The target is a bacterial protein-tyrosine-phosphatase, an enzyme of the kind that removes phosphate from tyrosine.

Target sequence: MNILIVCTANINRSYMAERILKGHLKKGGEKHIHVSSAALLDMKGADADPVAAGLLMENGYDGSGHRSSFLTDRQIDQADLILVMENSQKRLVLDRFPKADGRVRLLKSYSENYSDADPDIQDPYRMSIYHYRVCFSEIYLSVQGLLESLSKRGQR

The binder is a nanobody, and both chains are numbered sequentially rather than by an antibody scheme.

Starting sequence: EVQLVESGGGLVQPGGSLRLSCAASGRISNIIGMGWYRQAPGKGRELVAGINDGGDTRGYADSVKGRFTISRDNAKNTLYLQMNSLRPEDTAVYYCAFKKIVRRSGSVEGYDYWGQGTLVTVSS

Here is the predicted structure of the unmutated complex.
Amino acid sequence: MNILIVCTANINRSYMAERILKGHLKKGGEKHIHVSSAALLDMKGADADPVAAGLLMENGYDGSGHRSSFLTDRQIDQADLILVMENSQKRLVLDRFPKADGRVRLLKSYSENYSDADPDIQDPYRMSIYHYRVCFSEIYLSVQGLLESLSKRGQR
Amino acid sequence: EVQLVESGGGLVQPGGSLRLSCAASGRISNIIGMGWYRQAPGKGRELVAGINDGGDTRGYADSVKGRFTISRDNAKNTLYLQMNSLRPEDTAVYYCAFKKIVRRSGSVEGYDYWGQGTLVTVSS
């Protein structure tokens, strides 16, 4: 099963989500679940945001070696599940890649207390450390809900 | 209320080893990660190492990678830092922190419990 996580630049939100999810899949021994991340904008292989990398490390995740990856047609073809941070990103993915229809979901929709009134994980870029911590926390909780969903599928 | 207590600090020669411990004095629920930080004289507090809620993944500052190992004993509610090949620049007060998520008014926030610190001096 291939999971692709997408945000605008792939230096904050999708980067953190990928690394948190990978960290927990190693724990479960889920050899059949592969995780990657990509950007809607070509960042020309930019490094991760240092604040996001620091938050990963503080919580025991491997933040090293990340380069932003521009979203390609092949990545869409290979993905079984495509996760986005915002409704606007879902629309952009479907506009560029109509064949992804039915496979694109909001990461936040996996959070236990998800609400249609607050569906987005906001971009923390150039905001305060408080905003980065909120973003990290929302991603963490959403990834926990996703892991729970993946575990139930595997048991059935 | 939870209190974190560090121990195992002291004076050690360059190239030596120390093992720091951090024990929690109460029950801690909803911890998502734990870490060691240090503060040298005249400097800000910096991350040394972190470990996730399951204990399966670990992150290290570049300056300590390959020399320090973070670990935990889930049964004893204790966090450890094994420090090998110590250098004078490792001299600092070492703090442990336990990290929690709390919900406030439809939002989520990170919250940290901190210990009081333990002094490590690396000197000839």

The site on the target is mostly helical. It includes Gly23, His24 and Lys27, a helix from Leu55 that runs into a loop at Gly60 and Tyr61, a helical face from Arg133 to Leu141, and loop residues Ser111 and Asn113.

All structures here are modelled, and every verdict on binding is a prediction drawn from them, not a measurement. Each binder mutant is made from and compared with the reference, the best design so far.

Problem: What does Asp56Lys do in CDR2?

Solution: It brings a large predicted loss, and the mutant cannot be placed confidently on the target. Binder Asp56 rests against target Lys27, so the mutation probably sets two positive charges against each other.

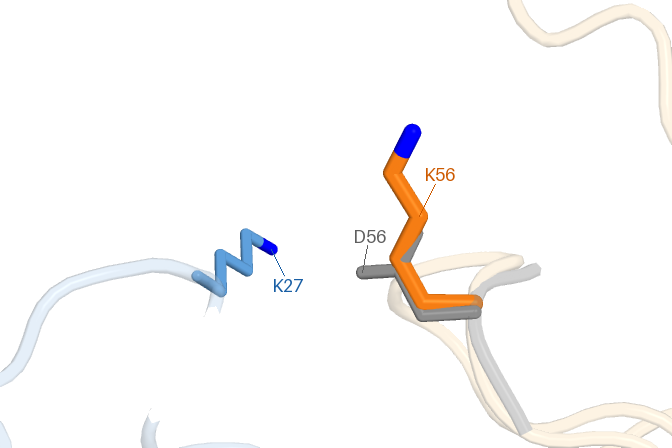
Asp56Lys beside target Lys27, with the old side chain gray, the new one orange and target residues blue. These views use one predicted model apiece and draw its polar contacts as dashes; the text counts only contacts that most of the models share.

Problem: How does Ile32Leu fare in CDR1?

Solution: It is predicted to be very harmful. Binder Ile32 packs against target Tyr140, while the leucine mutant has no reliable pose. These side chains are equal in size but branch at different carbons, suggesting that shape matters here.

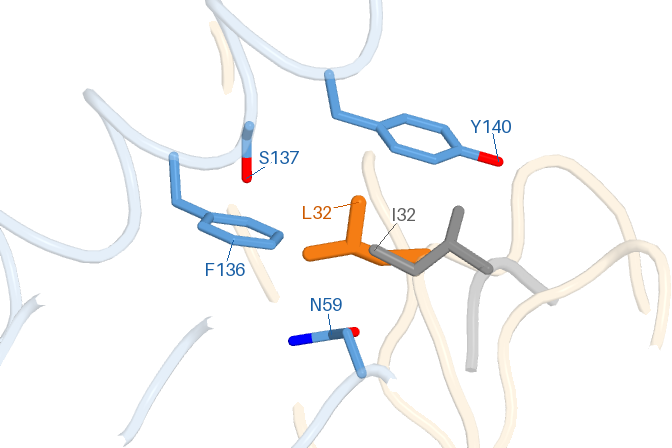
Ile32Leu with target Asn59, Phe136, Ser137 and Tyr140.

Problem: What follows from pairing Gly33Asp in CDR1 with Arg58Leu in CDR2?

Solution: The predicted loss is large, and the binding mode becomes uncertain. Binder Gly33 grazes target Asn59, and binder Arg58 makes a backbone-to-backbone hydrogen bond with target Gly60. Leucine could keep such a bond, so aspartate is the likelier suspect, but neither mutation is tested alone.

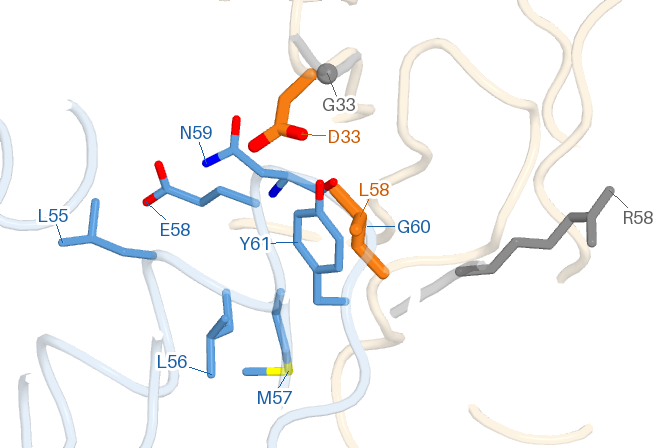
Gly33Asp and Arg58Leu laid onto the reference pose, with target Leu55 through Tyr61.

Problem: What about Ile101Leu in CDR3?

Solution: This is predicted to be severely harmful, leaving no trustworthy pose. Binder Ile101 nestles against target Ser137, Tyr140 and Leu141. Leucine is similarly hydrophobic, but its branching may fit that helical face poorly.

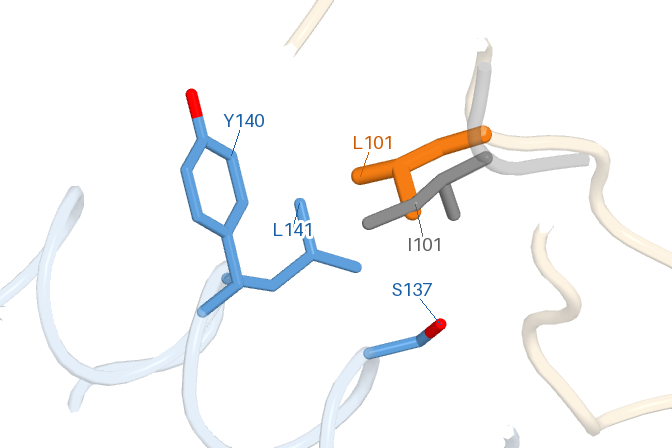
Ile101Leu with target Ser137, Tyr140 and Leu141.

Problem: What happens with Asp53His in CDR2?

Solution: A large predicted loss results. Binder Asp53 hydrogen-bonds to target Tyr140, whereas the mutant finds no convincing placement. The rigid ring may be awkward here, though no new contacts are available to show it.

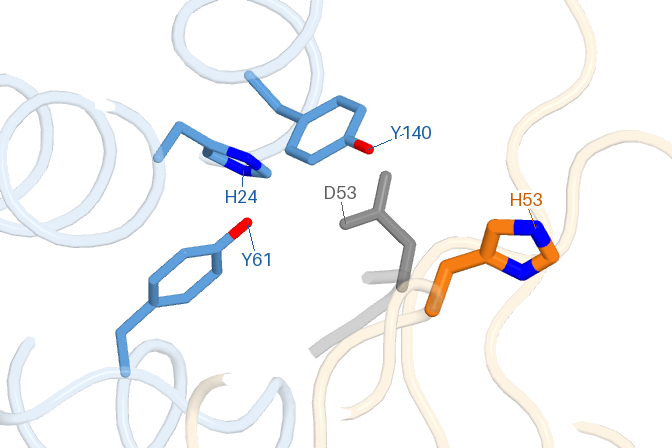
Asp53His with target His24, Tyr61 and Tyr140.

Problem: How does the interface respond to Thr57Val in CDR2?

Solution: The mutation is predicted to be very harmful, and the complex is no longer modelled with confidence. Binder Thr57 lies against target Gly23 and hydrogen-bonds to the backbone of target Gly60. Valine has nearly the same shape but no hydroxyl, which points to that bond as important.

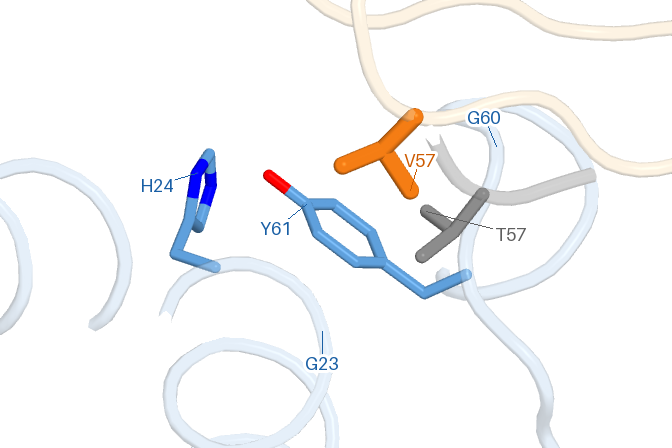
Thr57Val with target Gly23, His24, Gly60 and Tyr61.

Problem: And what does Thr57Asn do?

Solution: It gives a plain predicted loss. Asparagine packs against target Gly23 and Tyr61, and hydrogen-bonds to the backbone of Gly23 instead of Gly60. Binder Asn52 also loses target Tyr61, and binder Asp53 loses its bond to target Tyr140. Polarity seems to help at this position, but threonine's geometry apparently suits it better.

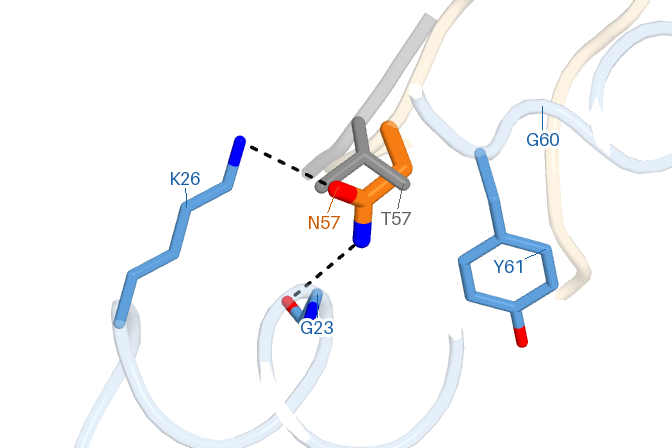
Thr57Asn with target Gly23, Lys26, Gly60 and Tyr61.

Problem: What comes of Gly33Pro in CDR1 together with Ser107Thr in CDR3?

Solution: The pair is predicted to be highly harmful, with no dependable pose. Binder Gly33 only brushes target Asn59, and binder Ser107 has no lasting contact. Proline may distort the CDR1 backbone, though the two effects cannot be separated.

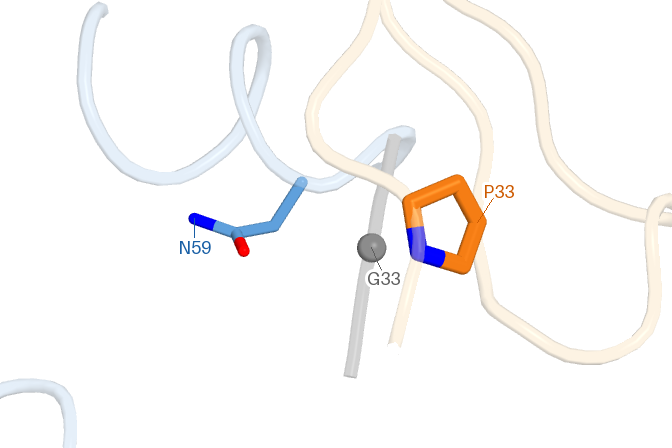
Gly33Pro laid onto the reference pose, near target Asn59.

Problem: What is the effect of Ile51Phe in CDR2?

Solution: The predicted loss is large, and the mutant's placement is unresolved. Binder Ile51 hardly meets target Asn59 and Gly60, so its contacts explain little. This residue usually faces into the nanobody, where a ring might disturb the support for CDR2.

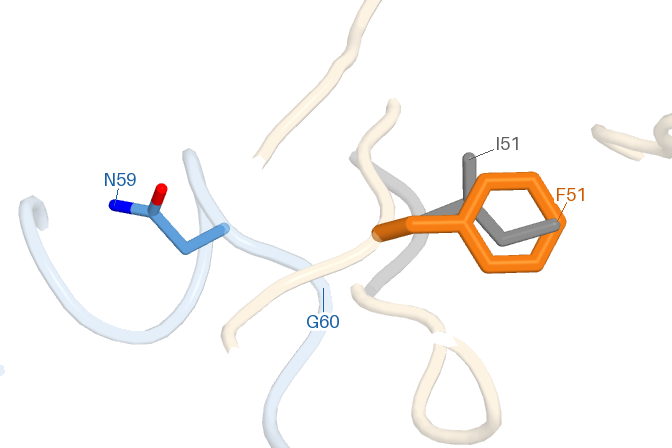
Ile51Phe laid onto the reference pose, near target Asn59 and Gly60.

Problem: What does Gly110Tyr do in CDR3?

Solution: It brings a large predicted gain and becomes the reference. Glycine only skims target Arg133. Tyrosine packs against target Leu55, Arg133 and Phe136 and hydrogen-bonds to target Glu58 and Asn59, apparently filling a gap between two helices with a ring and a polar tip. Binder Ile32 and Lys99 now also pack against target Asn59, and binder Arg103 gains a salt bridge with target Glu138.

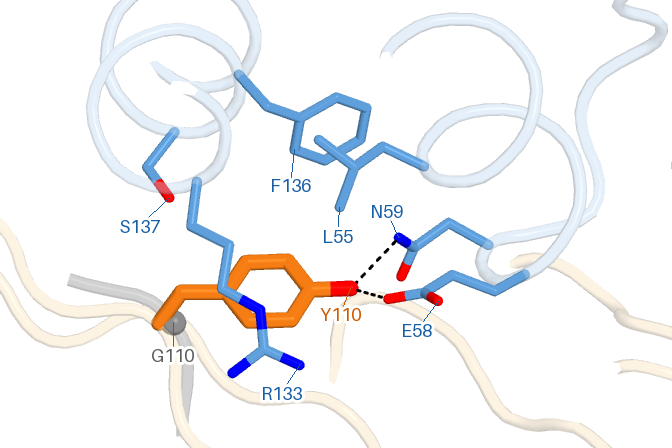
Gly110Tyr with target Leu55, Glu58, Asn59, Arg133, Phe136 and Ser137.

Problem: How do Gly33Ser in CDR1 and Asp53Met in CDR2 fare together?

Solution: They are predicted to be harmless but no better, so the reference stands. Serine hydrogen-bonds to and packs against target Asn59, while binder Ile32, Asn52 and Lys99 lose contacts with it. Binder Asn52 gains a bond to the backbone of target Gly60, so the changes may cancel. Binder Asp53 only grazes target Tyr140 in this reference, and methionine makes no steady contact, suggesting that aspartate is dispensable in this setting.

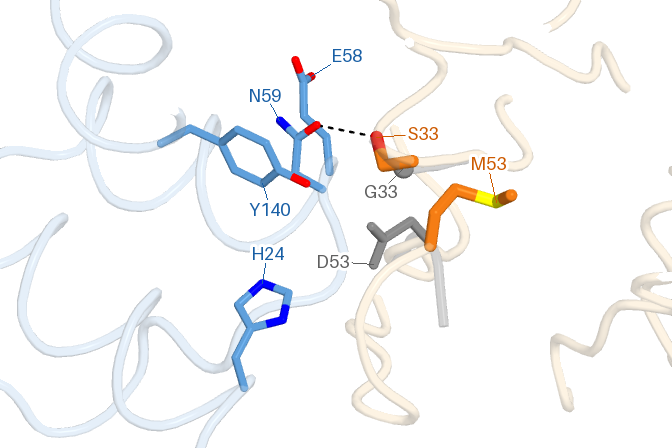
Gly33Ser and Asp53Met with target His24, Glu58, Asn59 and Tyr140.

Problem: What happens with Gly50Tyr in CDR2?

Solution: It is predicted to be harmful. Glycine lightly touches target Met57, Glu58 and Gly60, and tyrosine packs against Met57 and Gly60. However, the backbone bonds from binder Asn52 to target Asn59 and binder Arg58 to target Gly60 disappear, as does the bond from binder Tyr37 to target Glu58. The ring probably wedges the two backbones apart.

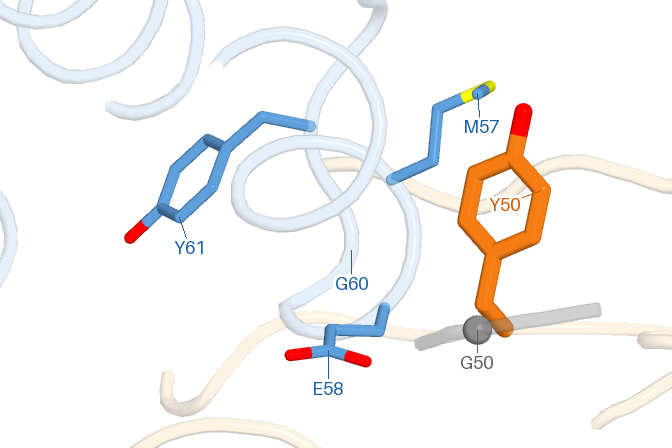
Gly50Tyr with target Met57, Glu58, Gly60 and Tyr61.

Problem: What follows from Arg58Thr in CDR2 with Tyr111Ser in CDR3?

Solution: The predicted effect is neutral, and neither mutation is kept. Threonine preserves the backbone bond to target Gly60, which needs no arginine side chain. Neither tyrosine nor serine at binder position 111 steadily touches the target. Binder Arg103 picks up target Leu141 without evident benefit.

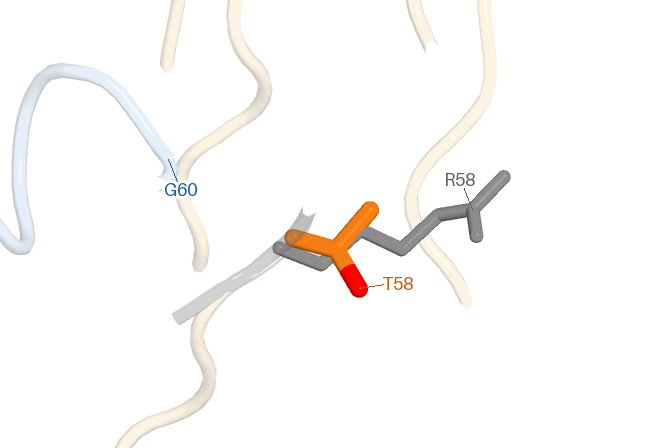
Arg58Thr with target Gly60.

Problem: What about Ile32Gln in CDR1 with Gly54Leu in CDR2?

Solution: Together they cause a large predicted loss. Glutamine keeps isoleucine's packing against target Asn59 and Tyr140, adds Phe136 and Ser137, and hydrogen-bonds to Asn59 and Ser137. Leucine reaches target His24, where glycine only brushed target Lys27. Meanwhile binder Lys99 loses target Asn59, and binder Val108 loses target Val134 and Ser137. The new contacts may displace CDR3, but either mutation could be responsible.

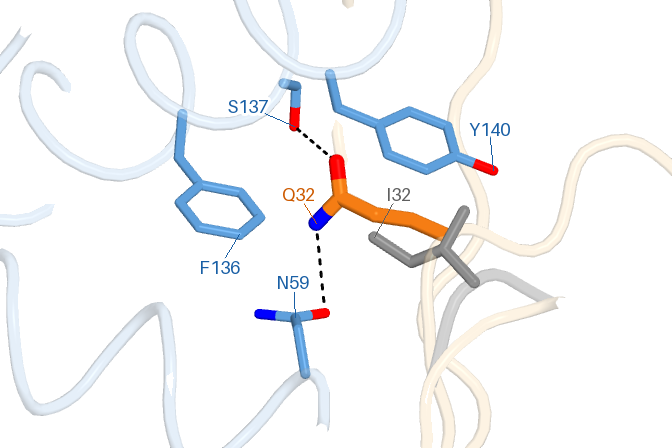
Ile32Gln with target Asn59, Phe136, Ser137 and Tyr140.

Problem: How does Ile32Phe fare on its own?

Solution: It is predicted to be very harmful. The ring retains target Asn59 and Tyr140 and adds Phe136, while binder Lys99 loses target Asn59. These contacts hardly explain so large a drop, but the results with leucine, glutamine and phenylalanine all fit a preference for isoleucine's shape.

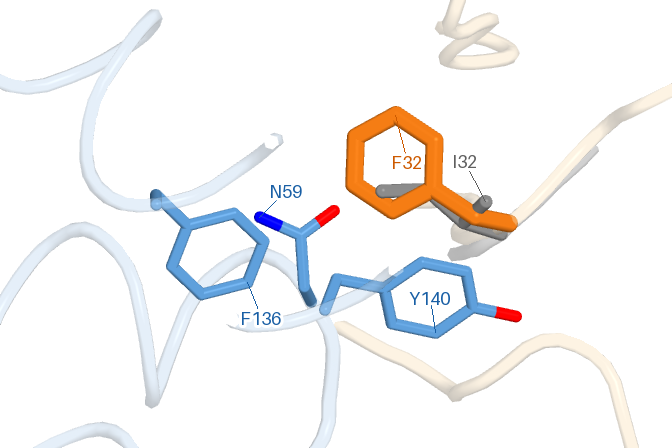
Ile32Phe with target Asn59, Phe136 and Tyr140.

Problem: What does Asp56Glu do in CDR2?

Solution: It is predicted to be harmless, with no clear gain, and is not carried forward. The longer acid still packs against target Lys27 and adds a salt bridge to it. Water may compete with that pairing, so avoiding a positive charge here seems to matter more than completing the bridge.

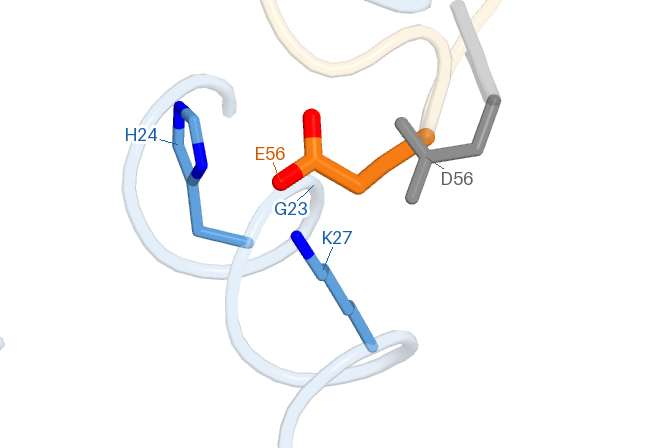
Asp56Glu with target Gly23, His24 and Lys27.

Problem: What is the effect of Tyr110Arg in CDR3?

Solution: A large predicted loss follows. Arginine forms a salt bridge with target Glu58, but binder Lys99 loses its own bridge to that residue. Tyrosine's contacts with target Leu55, Asn59 and Phe136 vanish, and the new positive charge lies against target Arg133. A neutral ring seems better suited to this spot.

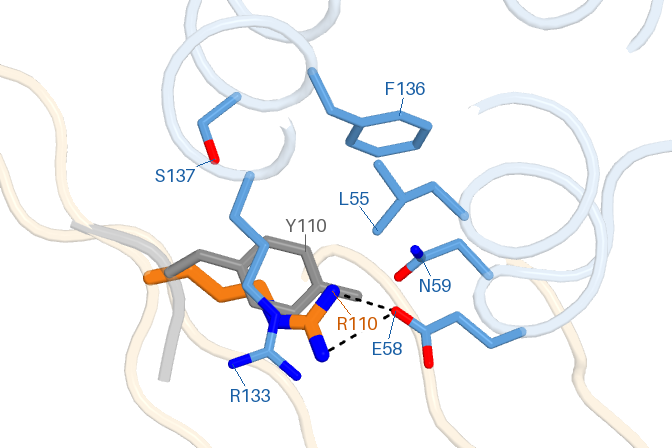
Tyr110Arg with target Leu55, Glu58, Asn59, Arg133, Phe136 and Ser137.

Problem: What comes of Asn30Gly in CDR1 with Lys99Asn in CDR3?

Solution: The pair is predicted to be helpful, a plain gain, and becomes the reference. Binder position 30 has no steady target contact before or after. Lysine at 99 forms a salt bridge with target Glu58 but sits near the like charge of target Arg133, whereas asparagine drops both and hydrogen-bonds to target Asn59. Binder Ile32 gains target Phe136, while binder Tyr37 and Tyr110 lose their hydrogen bonds to target Glu58, and Tyr110 leaves target Leu55. Relief of repulsion is a plausible cause, though neither mutation can be credited alone.

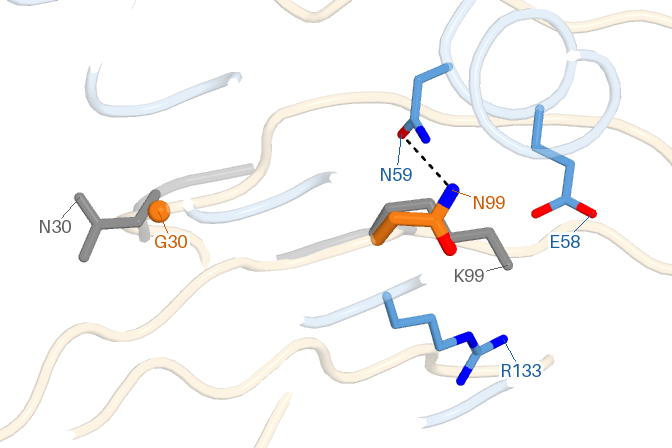
Lys99Asn and Asn30Gly with target Glu58, Asn59 and Arg133.

The best design overall carries Asn30Gly, Lys99Asn and Gly110Tyr. Its modelled interface is confident, and its predicted gain over the start is large.

Final sequence: EVQLVESGGGLVQPGGSLRLSCAASGRISGIIGMGWYRQAPGKGRELVAGINDGGDTRGYADSVKGRFTISRDNAKNTLYLQMNSLRPEDTAVYYCAFNKIVRRSGSVEYYDYWGQGTLVTVSS

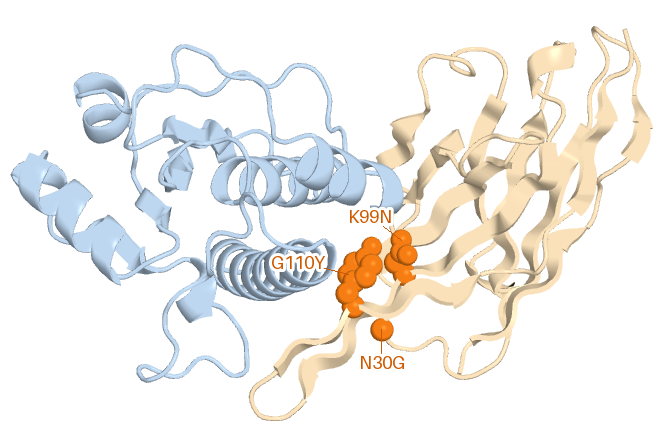
The final complex, with the target pale blue, the binder pale orange and side chains that differ from the start as orange spheres.

What does this target want from a binder? The predictions favor tyrosine at binder position 110, against target Arg133 and Phe136 and bonded to Asn59. They favor isoleucine at binder positions 32 and 101, both meeting target Tyr140. In CDR2 they favor threonine at 57, an acid at 56 beside target Lys27, and glycine at 50, which leaves room for backbone bonds to target Asn59 and Gly60. Neutral asparagine at binder position 99 is favored in company with glycine at 30.

Around these, binder Tyr37 and Leu47 cover target Glu58, binder Val108 lies on the helix bearing target Leu141, and binder Arg103 and Asp112 pair with target Glu138 and Arg133, though none of these five binder residues is varied. The predictions argue against positive charge facing target Lys27 or Arg133, aromatic bulk at binder positions 32, 50 and 51, and even swapping the two interface isoleucines for leucine.